The target is a carrier domain-containing protein from Photorhabdus.

Target sequence: MKLFELLQSQITELTDIEPEDITLDTLLDDIHLVSLDFVSIQVALKREMGIQLNFDKFQRNETTTIGDFVNYVRELTK

Starting nanobody (numbered sequentially, not by an antibody scheme): EVQLVESGGGLVQPGGSLTLSCAASGFRFRIDVMAWYRQAPGKKRELVAGVAPDGDTLYMDSVKGRFTISRDNAKNSVYLQMNSLRAEDTAVYYCAARIGRKPDDEYWGQGTLVTVSS

Structure prediction before any mutation:
């Protein structure tokens, strides 16, 4: 499963957001993820892709998108 | 209705150990992810460790090898064993849990203070 598709699936499971509203340009603030949603995403990334994520290093603000998060995760896998 | 109650905090010297406990009650649905967070004075709350219902765990880098998260699904409880404590571990520690169905709610305890000081 590709990274974006895994995130899309997790966000759909964790929120009321429709899959078609989830794109790389979607703002994180618009999907209303809460603290434990990021724990769920981290566990899923570890289980499905072997990626160990350190969310403390990800700086986010009101303009942060899903695309920004995808780039962050890809930098960790280098 | 839903309550998360932490215990086990206190004053401990550097190099010491503490075990934090958190019990969840007042719900009818299974508990999904459980986690410990902490917030030091003047800092943002940060994830310390998390555990999935199947036992998969994750830790922040600075606590790996020193802290162990575990859960007892029969008691609806999560634990944090903290060893080799350092001054920078001083914080209020919060238990959090996802309990319910879609959309899931997250619940938080009131926090328990851990002070690491000589």
């Amino acid at each position: 499963m590709k990274l974006f598709e895994l995130l899309q699936s997790q966000i759909t499971e964790l929120t009321d957001i429709e899959p078609e509203d989830i794109t790389l340009d979607t703002l994180l603030d618009d999907i209303h993820l809460v603290s434990l949603d990021f724990v769920s995403i981290q566990v899923a990334l570890k289980r499905e892709m072997g990626i160990q994520l350190n969310f403390d290093k990800f700086q986010r603000n009101e303009t942060t998108t899903i695309g920004d998060f995808v780039n962050y995760v890809r930098e960790l896998t280098k | 209705e839903v309550q998360l109650v932490e215990s086990g905090g206190g004053l401990v010297q550097p190099g010491g150990s503490l075990t934090l406990s958190c019990a969840a009650s007042g719900f009818r649905f299974r508990i999904d992810v459980m986690a410990w967070y902490r917030q030091a004075p003047g800092k943002k709350r940060e994830l310390v460790a998390g555990v999935a219902p199947d036992g998969d765990t994750l830790y922040m880098d600075s606590v790996k090898g020193r802290f162990t998260i575990s859960r007892d699904n029969a008691k609806n409880s999560v634990y944090l064993q903290m060893n080799s404590l350092r001054a920078e571990d001083t914080a209020v520690y919060y238990c959090a849990a996802r309990i319910g169905r879609k959309p899931d709610d997250e619940y938080w305890g009131q926090g328990t203070l851990v002070t690491v000081s000589s």

All structures and outcomes here are computed predictions, and none has been checked by experiment.

What does Ala97Trp + Arg98Phe do to the starting binder? Both positions are in CDR3, where Ala97 grazes the target's Leu36 and Arg98 forms a salt bridge with its Asp37.

Result: The variant scores far below the start, which remains the running best. No reliable bound arrangement emerges. Phenylalanine cannot pair with an acid, so the lost charge is a likely cause, though the bulky tryptophan may contribute.

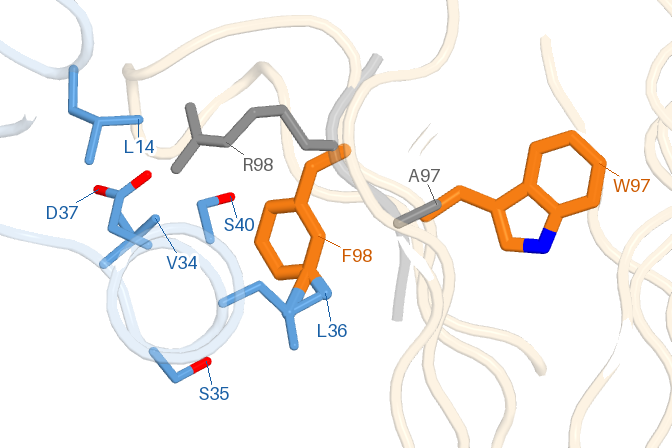
Arg98Phe + Ala97Trp near target Leu36 and Asp37, with old side chains in gray, new ones in orange and target residues in blue. Each close-up shows one of several predicted models, with close polar atoms joined by dashes; the description keeps to bonds found in a majority of the models.

How does Gly50Phe + Arg98Asn fare? Gly50, in CDR2, lightly touches target Val39, and Arg98, the partner of target Asp37, this time becomes a neutral amide.

Result: The pair is computed to be unfavorable, and the binder's placement is uncertain. Asparagine is polar, but probably too short and uncharged to stand in for arginine. The added ring may also crowd the interface.

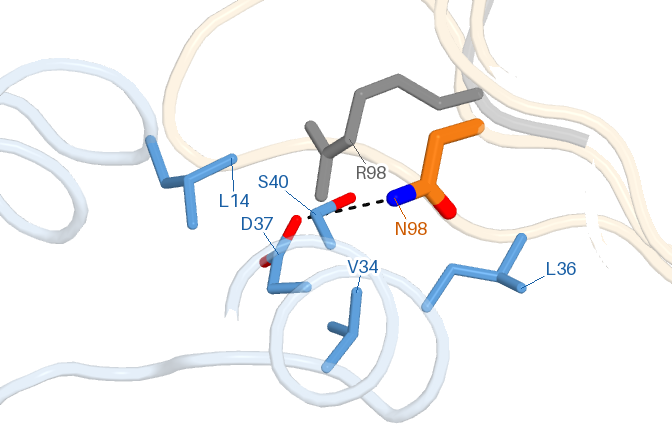
Arg98Asn with target Leu14, Leu36 and Asp37.

What about Phe29Ser + Asp104Asn? Neither Phe29 in CDR1 nor Asp104 in CDR3 keeps up a contact with the target.

Result: This step scores above the start and becomes the running best. The new residues make no lasting contact either, but the binder's Lys102 now meets target Leu14 and forms a salt bridge with target Asp37, while binder Asp105 comes near that same acid. Removing a negative charge may help CDR3 settle against an acidic surface, although the two mutations cannot be judged separately.

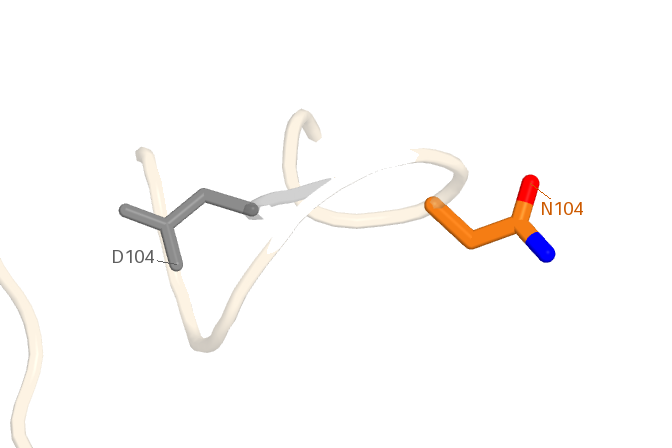
Asp104Asn, with the old binder laid onto the new pose and no target residue close enough to draw.

Where does Gly50Ile + Lys102Met lead? Gly50 sits at the edge of target Val39, while Lys102 in CDR3 rests on target Leu14 and pairs with target Asp37.

Result: It scores far below the running best, with no convincing model of the complex. A branched side chain may not fit where glycine sits, and methionine keeps lysine's reach without the charge that suits this acidic region.

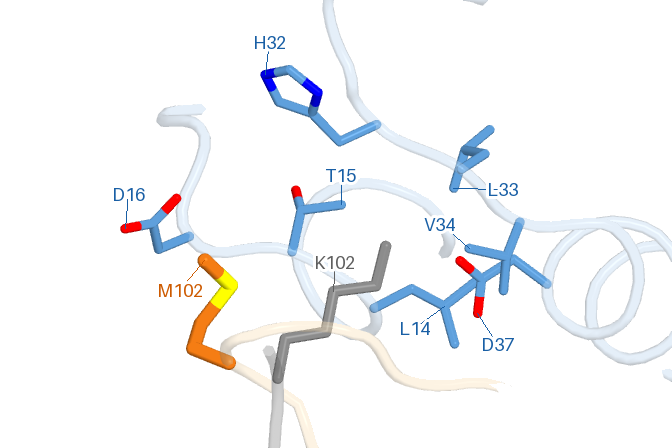
Lys102Met near target Leu14, Asp16 and Asp37.

What follows from Val33Asn + Ala96Val? Val33 in CDR1 lies against the target's Leu36 and Val39, and Ala96 in CDR3 touches the same leucine.

Result: The change is computed to be strongly unfavorable, and the binder finds no dependable position. Plausibly, a polar amide is a poor match for this hydrophobic patch, or valine takes up too much room at position 96.

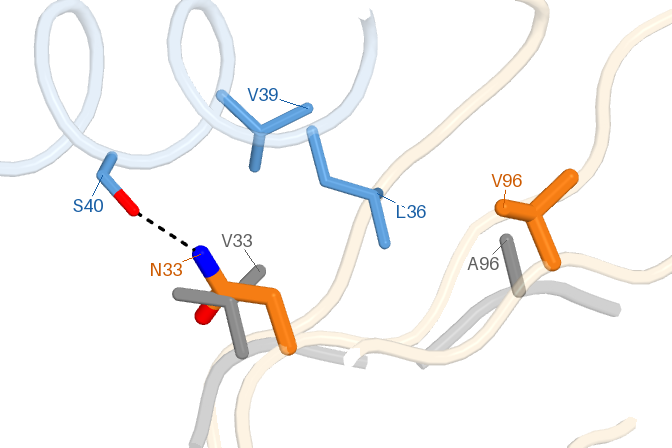
Val33Asn + Ala96Val with target Leu36, Val39 and Ser40.

How does CDR3 respond to Lys102Tyr + Glu106Tyr? Lys102 contacts target Leu14 and Asp37. Glu106 lies against target Val34 and Leu36 and hydrogen bonds to the target backbone at Ser35 and Leu36.

Result: The design scores below the running best. Tyr102 touches target Thr15, and Tyr106 lies along target Val34, Leu36 and Asp37, hydrogen bonding to the last. The binder's framework Tyr37 also rearranges its hydrogen bonds. These contacts apparently do not make up for the lysine's charge and the glutamate's hold on the backbone.

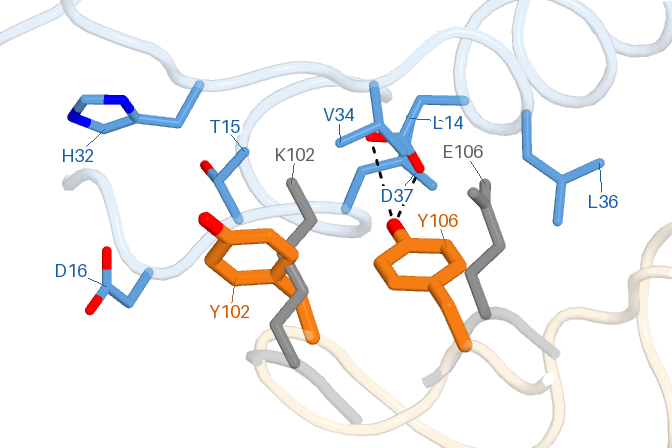
Glu106Tyr + Lys102Tyr with target Thr15, Val34, Leu36 and Asp37.

What is the effect of Arg98Tyr + Arg101Asn? Of these CDR3 arginines, Arg98 pairs with target Asp37, while Arg101 has no consistent partner.

Result: This step scores far below the running best and yields no trustworthy pose. Taking positive charge from a loop that faces acidic residues is a likely reason.

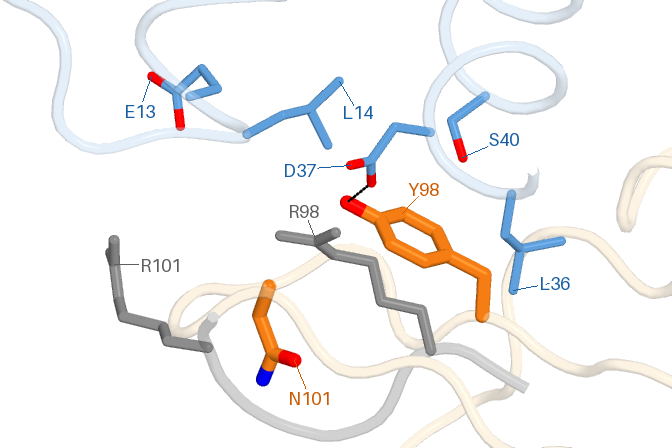
Arg98Tyr + Arg101Asn near target Glu13, Leu14 and Asp37.

What comes of Val33Phe + Thr57Phe? Val33 touches target Leu36 and Val39, and Thr57 in CDR2 hydrogen bonds through its backbone to target Lys46.

Result: The combination is computed to be unfavorable. Phe57 keeps the backbone bond, but Phe33 leaves target Leu36 and spreads over Val39, Ser40 and Val43. Binder Lys102 also loses its salt bridge. The larger ring at position 33 may shift how the binder sits on this helix.

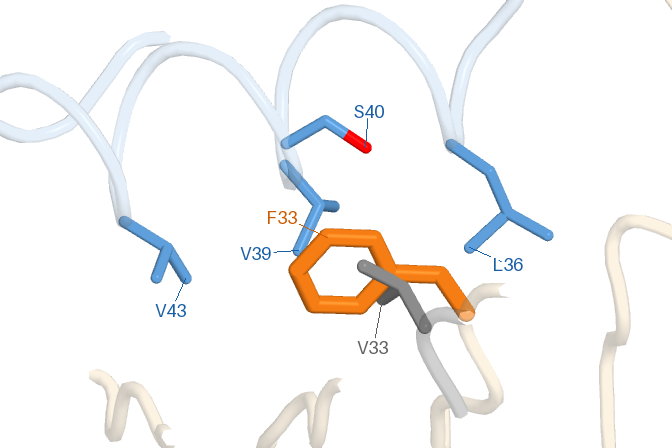
Val33Phe with target Leu36, Val39, Ser40 and Val43.

And Thr57Gly + Arg98Tyr? Thr57 has its backbone bond to target Lys46, and Arg98 its salt bridge to target Asp37.

Result: The variant scores far below the running best and cannot be placed with confidence. Glycine may loosen CDR2, but suspicion falls mainly on position 98, since every variant with a neutral residue there has lacked a reliable pose.

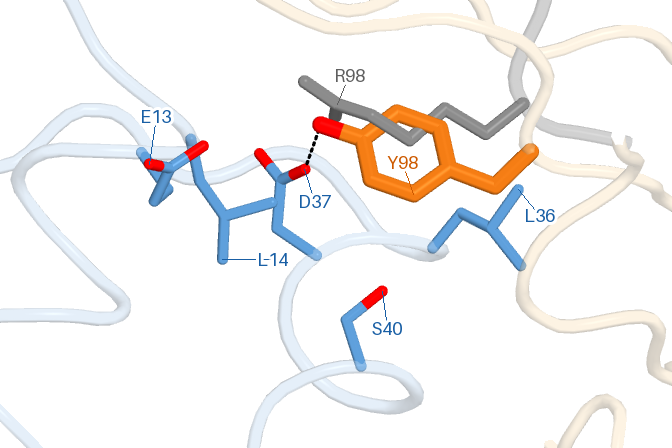
Arg98Tyr with target Leu14, Leu36 and Asp37.

What happens with Asp32Gln + Glu106Met? Asp32 in CDR1 only brushes target Ser40, whereas Glu106 bonds to the backbone of target Ser35 and Leu36.

Result: This pair is computed to be highly unfavorable, leaving the binding mode unresolved. Backbone NH groups at the start of a helix are natural partners for a carboxylate, and methionine probably cannot fill that role.

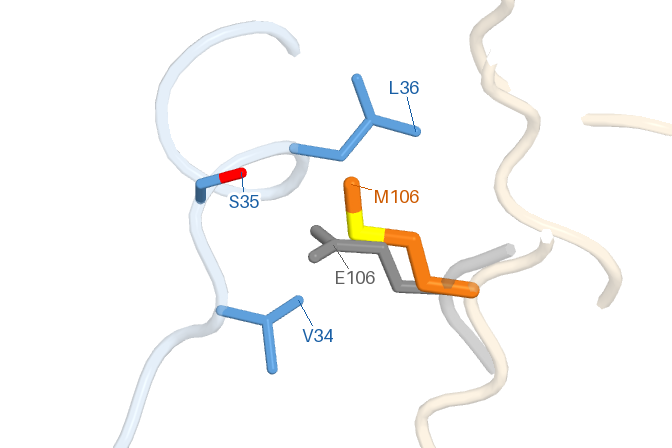
Glu106Met beside target Val34, Ser35 and Leu36.

How does Leu58Tyr + Arg98Lys compare? Leu58 in CDR2 rests on target Gln42 and Val43, and Arg98 pairs with target Asp37.

Result: It scores above the running best, and both mutations are carried forward. Tyr58 keeps target Gln42 and reaches Gln52 and Leu53, hydrogen bonding to the Leu53 backbone. Lys98 preserves the salt bridge and touches target Val34 and Leu36. In the binder's framework, Leu47 gains a backbone hydrogen bond to target Asp56, and Asp61 bonds to target Gln52. Binder Lys102 trades its salt bridge for a bond to the backbone of target Thr12. The likely gain is a broader interface that still has a positive charge at position 98.

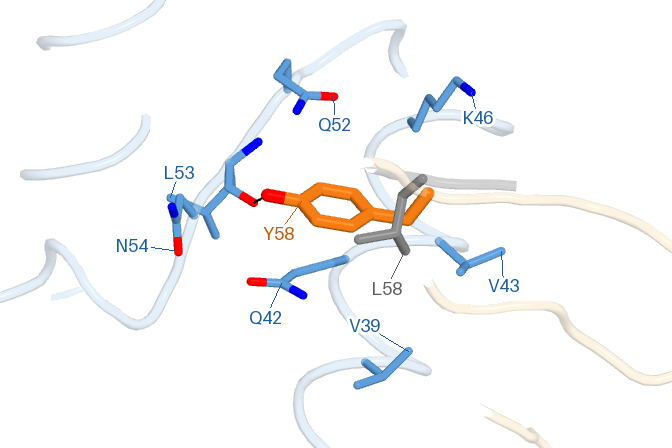
Leu58Tyr with target Gln42, Val43, Gln52 and Leu53.

What does Tyr58Asn + Lys102Ser bring? Tyr58 spans target Gln42, Gln52 and Leu53, while Lys102 bonds to the target's Thr12 backbone and touches its Glu13 and Thr15.

Result: The design scores far below the running best. Asn58 touches target Gln42 and bonds to Gln52 but misses Leu53, and Ser102 has no stable contact. The hydrogen bonds from binder Leu47 and Asp61 disappear too. Both replacements seem too short for the gaps they face.

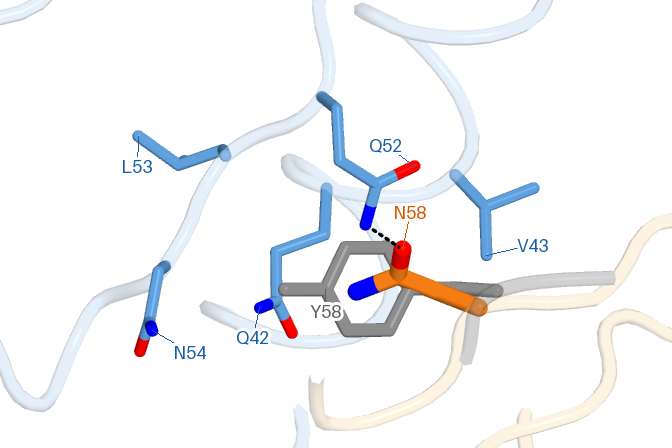
Tyr58Asn near target Gln42, Gln52 and Leu53.

What of Tyr58Ser + Ala96Leu? Tyr58 bonds to the backbone of target Leu53, and Ala96 sits against target Leu36.

Result: Together they are computed to be strongly unfavorable. Ser58 reaches only target Gln42, to which it hydrogen bonds. Leu96 still meets target Leu36, but binder Tyr37 no longer does, and the bonds from binder Leu47 and Asp61 are again lost. The previous step shares these losses, which points toward the missing tyrosine.

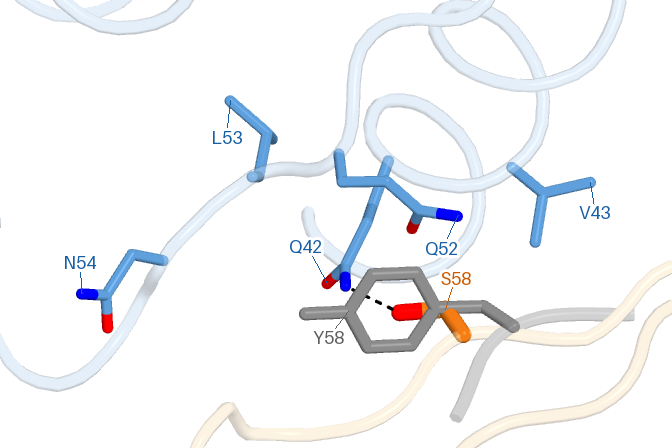
Tyr58Ser with target Gln42, Gln52 and Leu53.

How does Thr57Glu + Tyr58Ser turn out? Thr57 bonds through its backbone to target Lys46, and its neighbor Tyr58 extends to target Gln52 and Leu53.

Result: This step scores far below the running best. Glu57 keeps the backbone bond without forming a salt bridge to the lysine. Ser58 retreats to target Gln42, and binder Tyr59 loses its backbone bond to target Gln52. New contacts with target Ser40 and Val43 apparently cannot replace the tyrosine's reach.

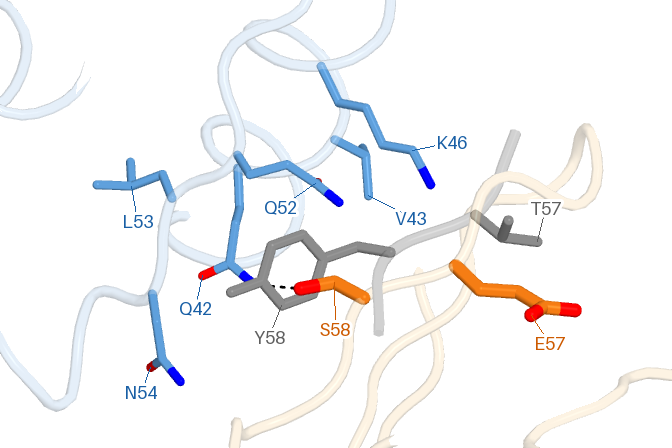
Tyr58Ser + Thr57Glu with target Gln42, Lys46 and Gln52.

What changes with Val33His + Lys98Tyr? Val33 covers target Leu36 and Val39, while Lys98 lies along target Val34 and Leu36 and pairs with Asp37.

Result: The variant is computed to be highly unfavorable, with no credible docked structure. Loss of the salt bridge again fits the outcome, and histidine may be too large and polar for position 33.

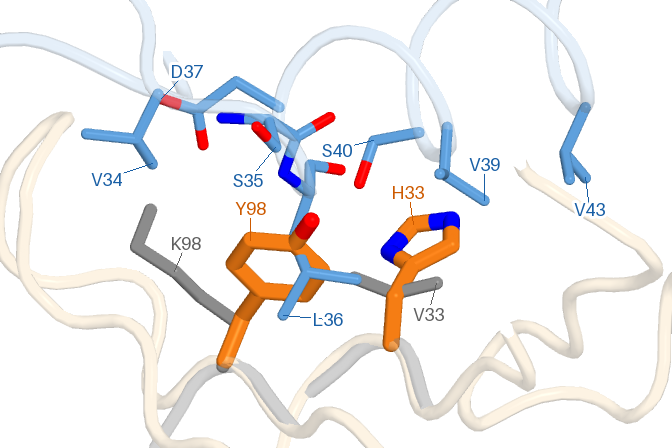
Lys98Tyr + Val33His, laid onto the earlier design's pose, near target Leu36, Asp37 and Val39.

Where does Ala52Asn + Pro103Ser land? Ala52 in CDR2 just reaches target Val43, and Pro103 in CDR3 skims target Leu14 and Asp16.

Result: The design scores above the running best and takes its place. Asn52 sits more fully against target Val43, while Ser103 only grazes target Leu14. Elsewhere in the binder, Ala35 meets target Val39, Arg101 bonds to target Gln10, and Lys98 leaves target Val34 and bonds to the Leu14 backbone. Removing proline may free CDR3 to position its basic residues, though the asparagine could matter as much.

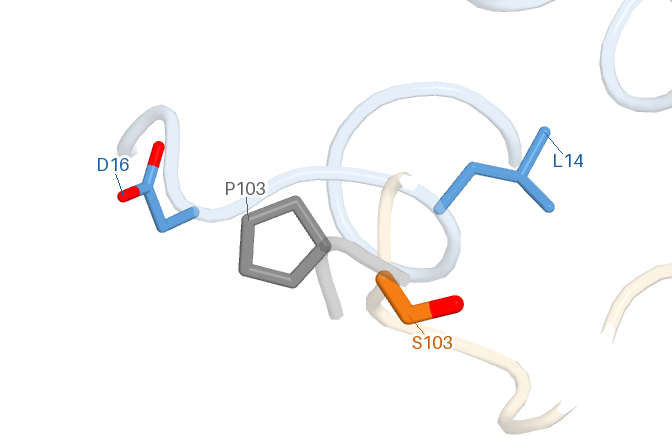
Pro103Ser beside target Leu14 and Asp16.

How does CDR2 take Gly50Trp + Asp56Leu? Gly50 has only glancing contact with target Val39 and Val43, and the binder's Asp56 forms a salt bridge with target Arg47.

Result: It scores far below the running best. Trp50 presses on both valines, but binder Val33 and Ala35 lose target Val39, and binder Leu47 loses its backbone bond. Leu56 touches target Arg47 with no charge to offer. The tryptophan probably wedges its neighbors away, and the lost ion pair may add to the cost.

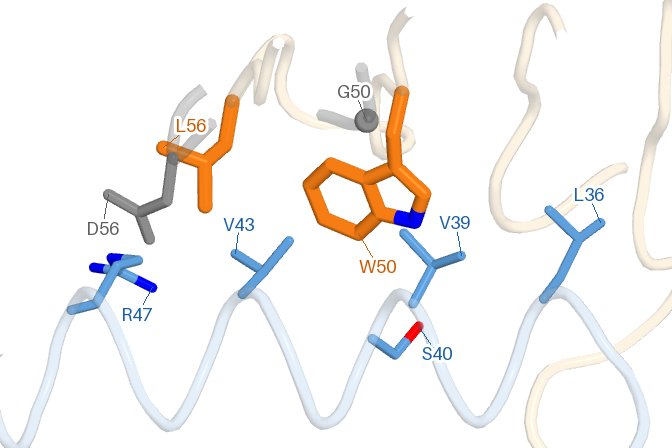
Gly50Trp + Asp56Leu with target Val39, Val43 and Arg47.

What does Thr57Phe + Glu106His do? Thr57 now only brushes target Val43 and Lys46. Glu106 touches target Val34 and Ser35 and bonds to the backbone of Ser35 and Leu36.

Result: The pair is computed to be strongly unfavorable. Phe57 leans on target Lys46, while His106 keeps only target Val34. Binder Lys98 loses its bond to target Leu14, and binder Lys102 no longer rests on target Thr15. This suggests that the glutamate's bonds to the target backbone help hold CDR3 in place.

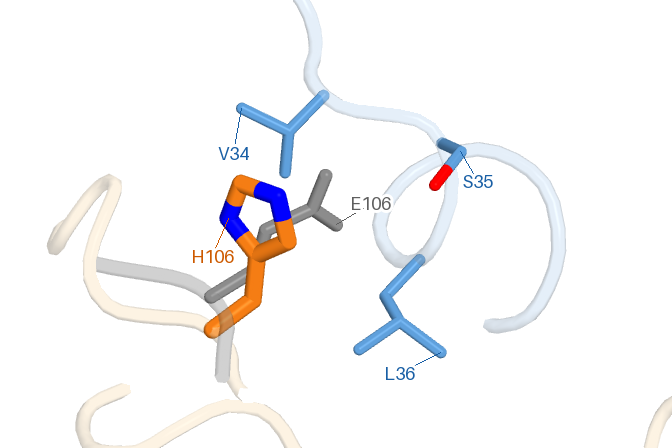
Glu106His with target Val34, Ser35 and Leu36.

The best design overall carries Phe29Ser + Ala52Asn + Leu58Tyr + Arg98Lys + Pro103Ser + Asp104Asn. It scores far above the start, and its interface is predicted with confidence.

Final sequence: EVQLVESGGGLVQPGGSLTLSCAASGFRSRIDVMAWYRQAPGKKRELVAGVNPDGDTYYMDSVKGRFTISRDNAKNSVYLQMNSLRAEDTAVYYCAAKIGRKSNDEYWGQGTLVTVSS

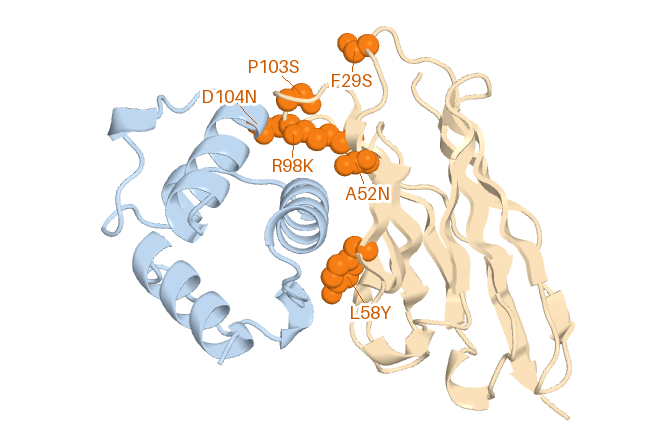
The final complex, with the target in pale blue, the binder in pale orange and side chains that differ from the start as orange spheres.

So what does this target want? The mutations come in pairs, so lessons about single positions are inferences. In CDR3, the predictions favor a positive side chain at position 98, lysine or arginine, facing target Asp37, and a glutamate at 106 for the backbone of target Ser35 and Leu36. They also favor the long, basic Arg101 and Lys102 along the target's stretch from Gln10 to Thr15, where Arg101 pairs with target Glu13.

In CDR2, the predictions favor a tyrosine at 58 that can reach the backbone of target Leu53, with binder Tyr59, Asp61 and Lys64 bonding to target Gln52 nearby, and an acid at 56 opposite target Arg47. Over the target's hydrophobic Leu36 and Val39, they favor the compact Val33, Ala35, Gly50 and Ala96, flanked by framework Tyr37 and Leu47.

For better predicted binding, avoid neutral residues at binder positions 98 and 102, short polar ones at 58, replacement of Glu106, and added bulk or polarity at 33, as well as added bulk at 50 and 96.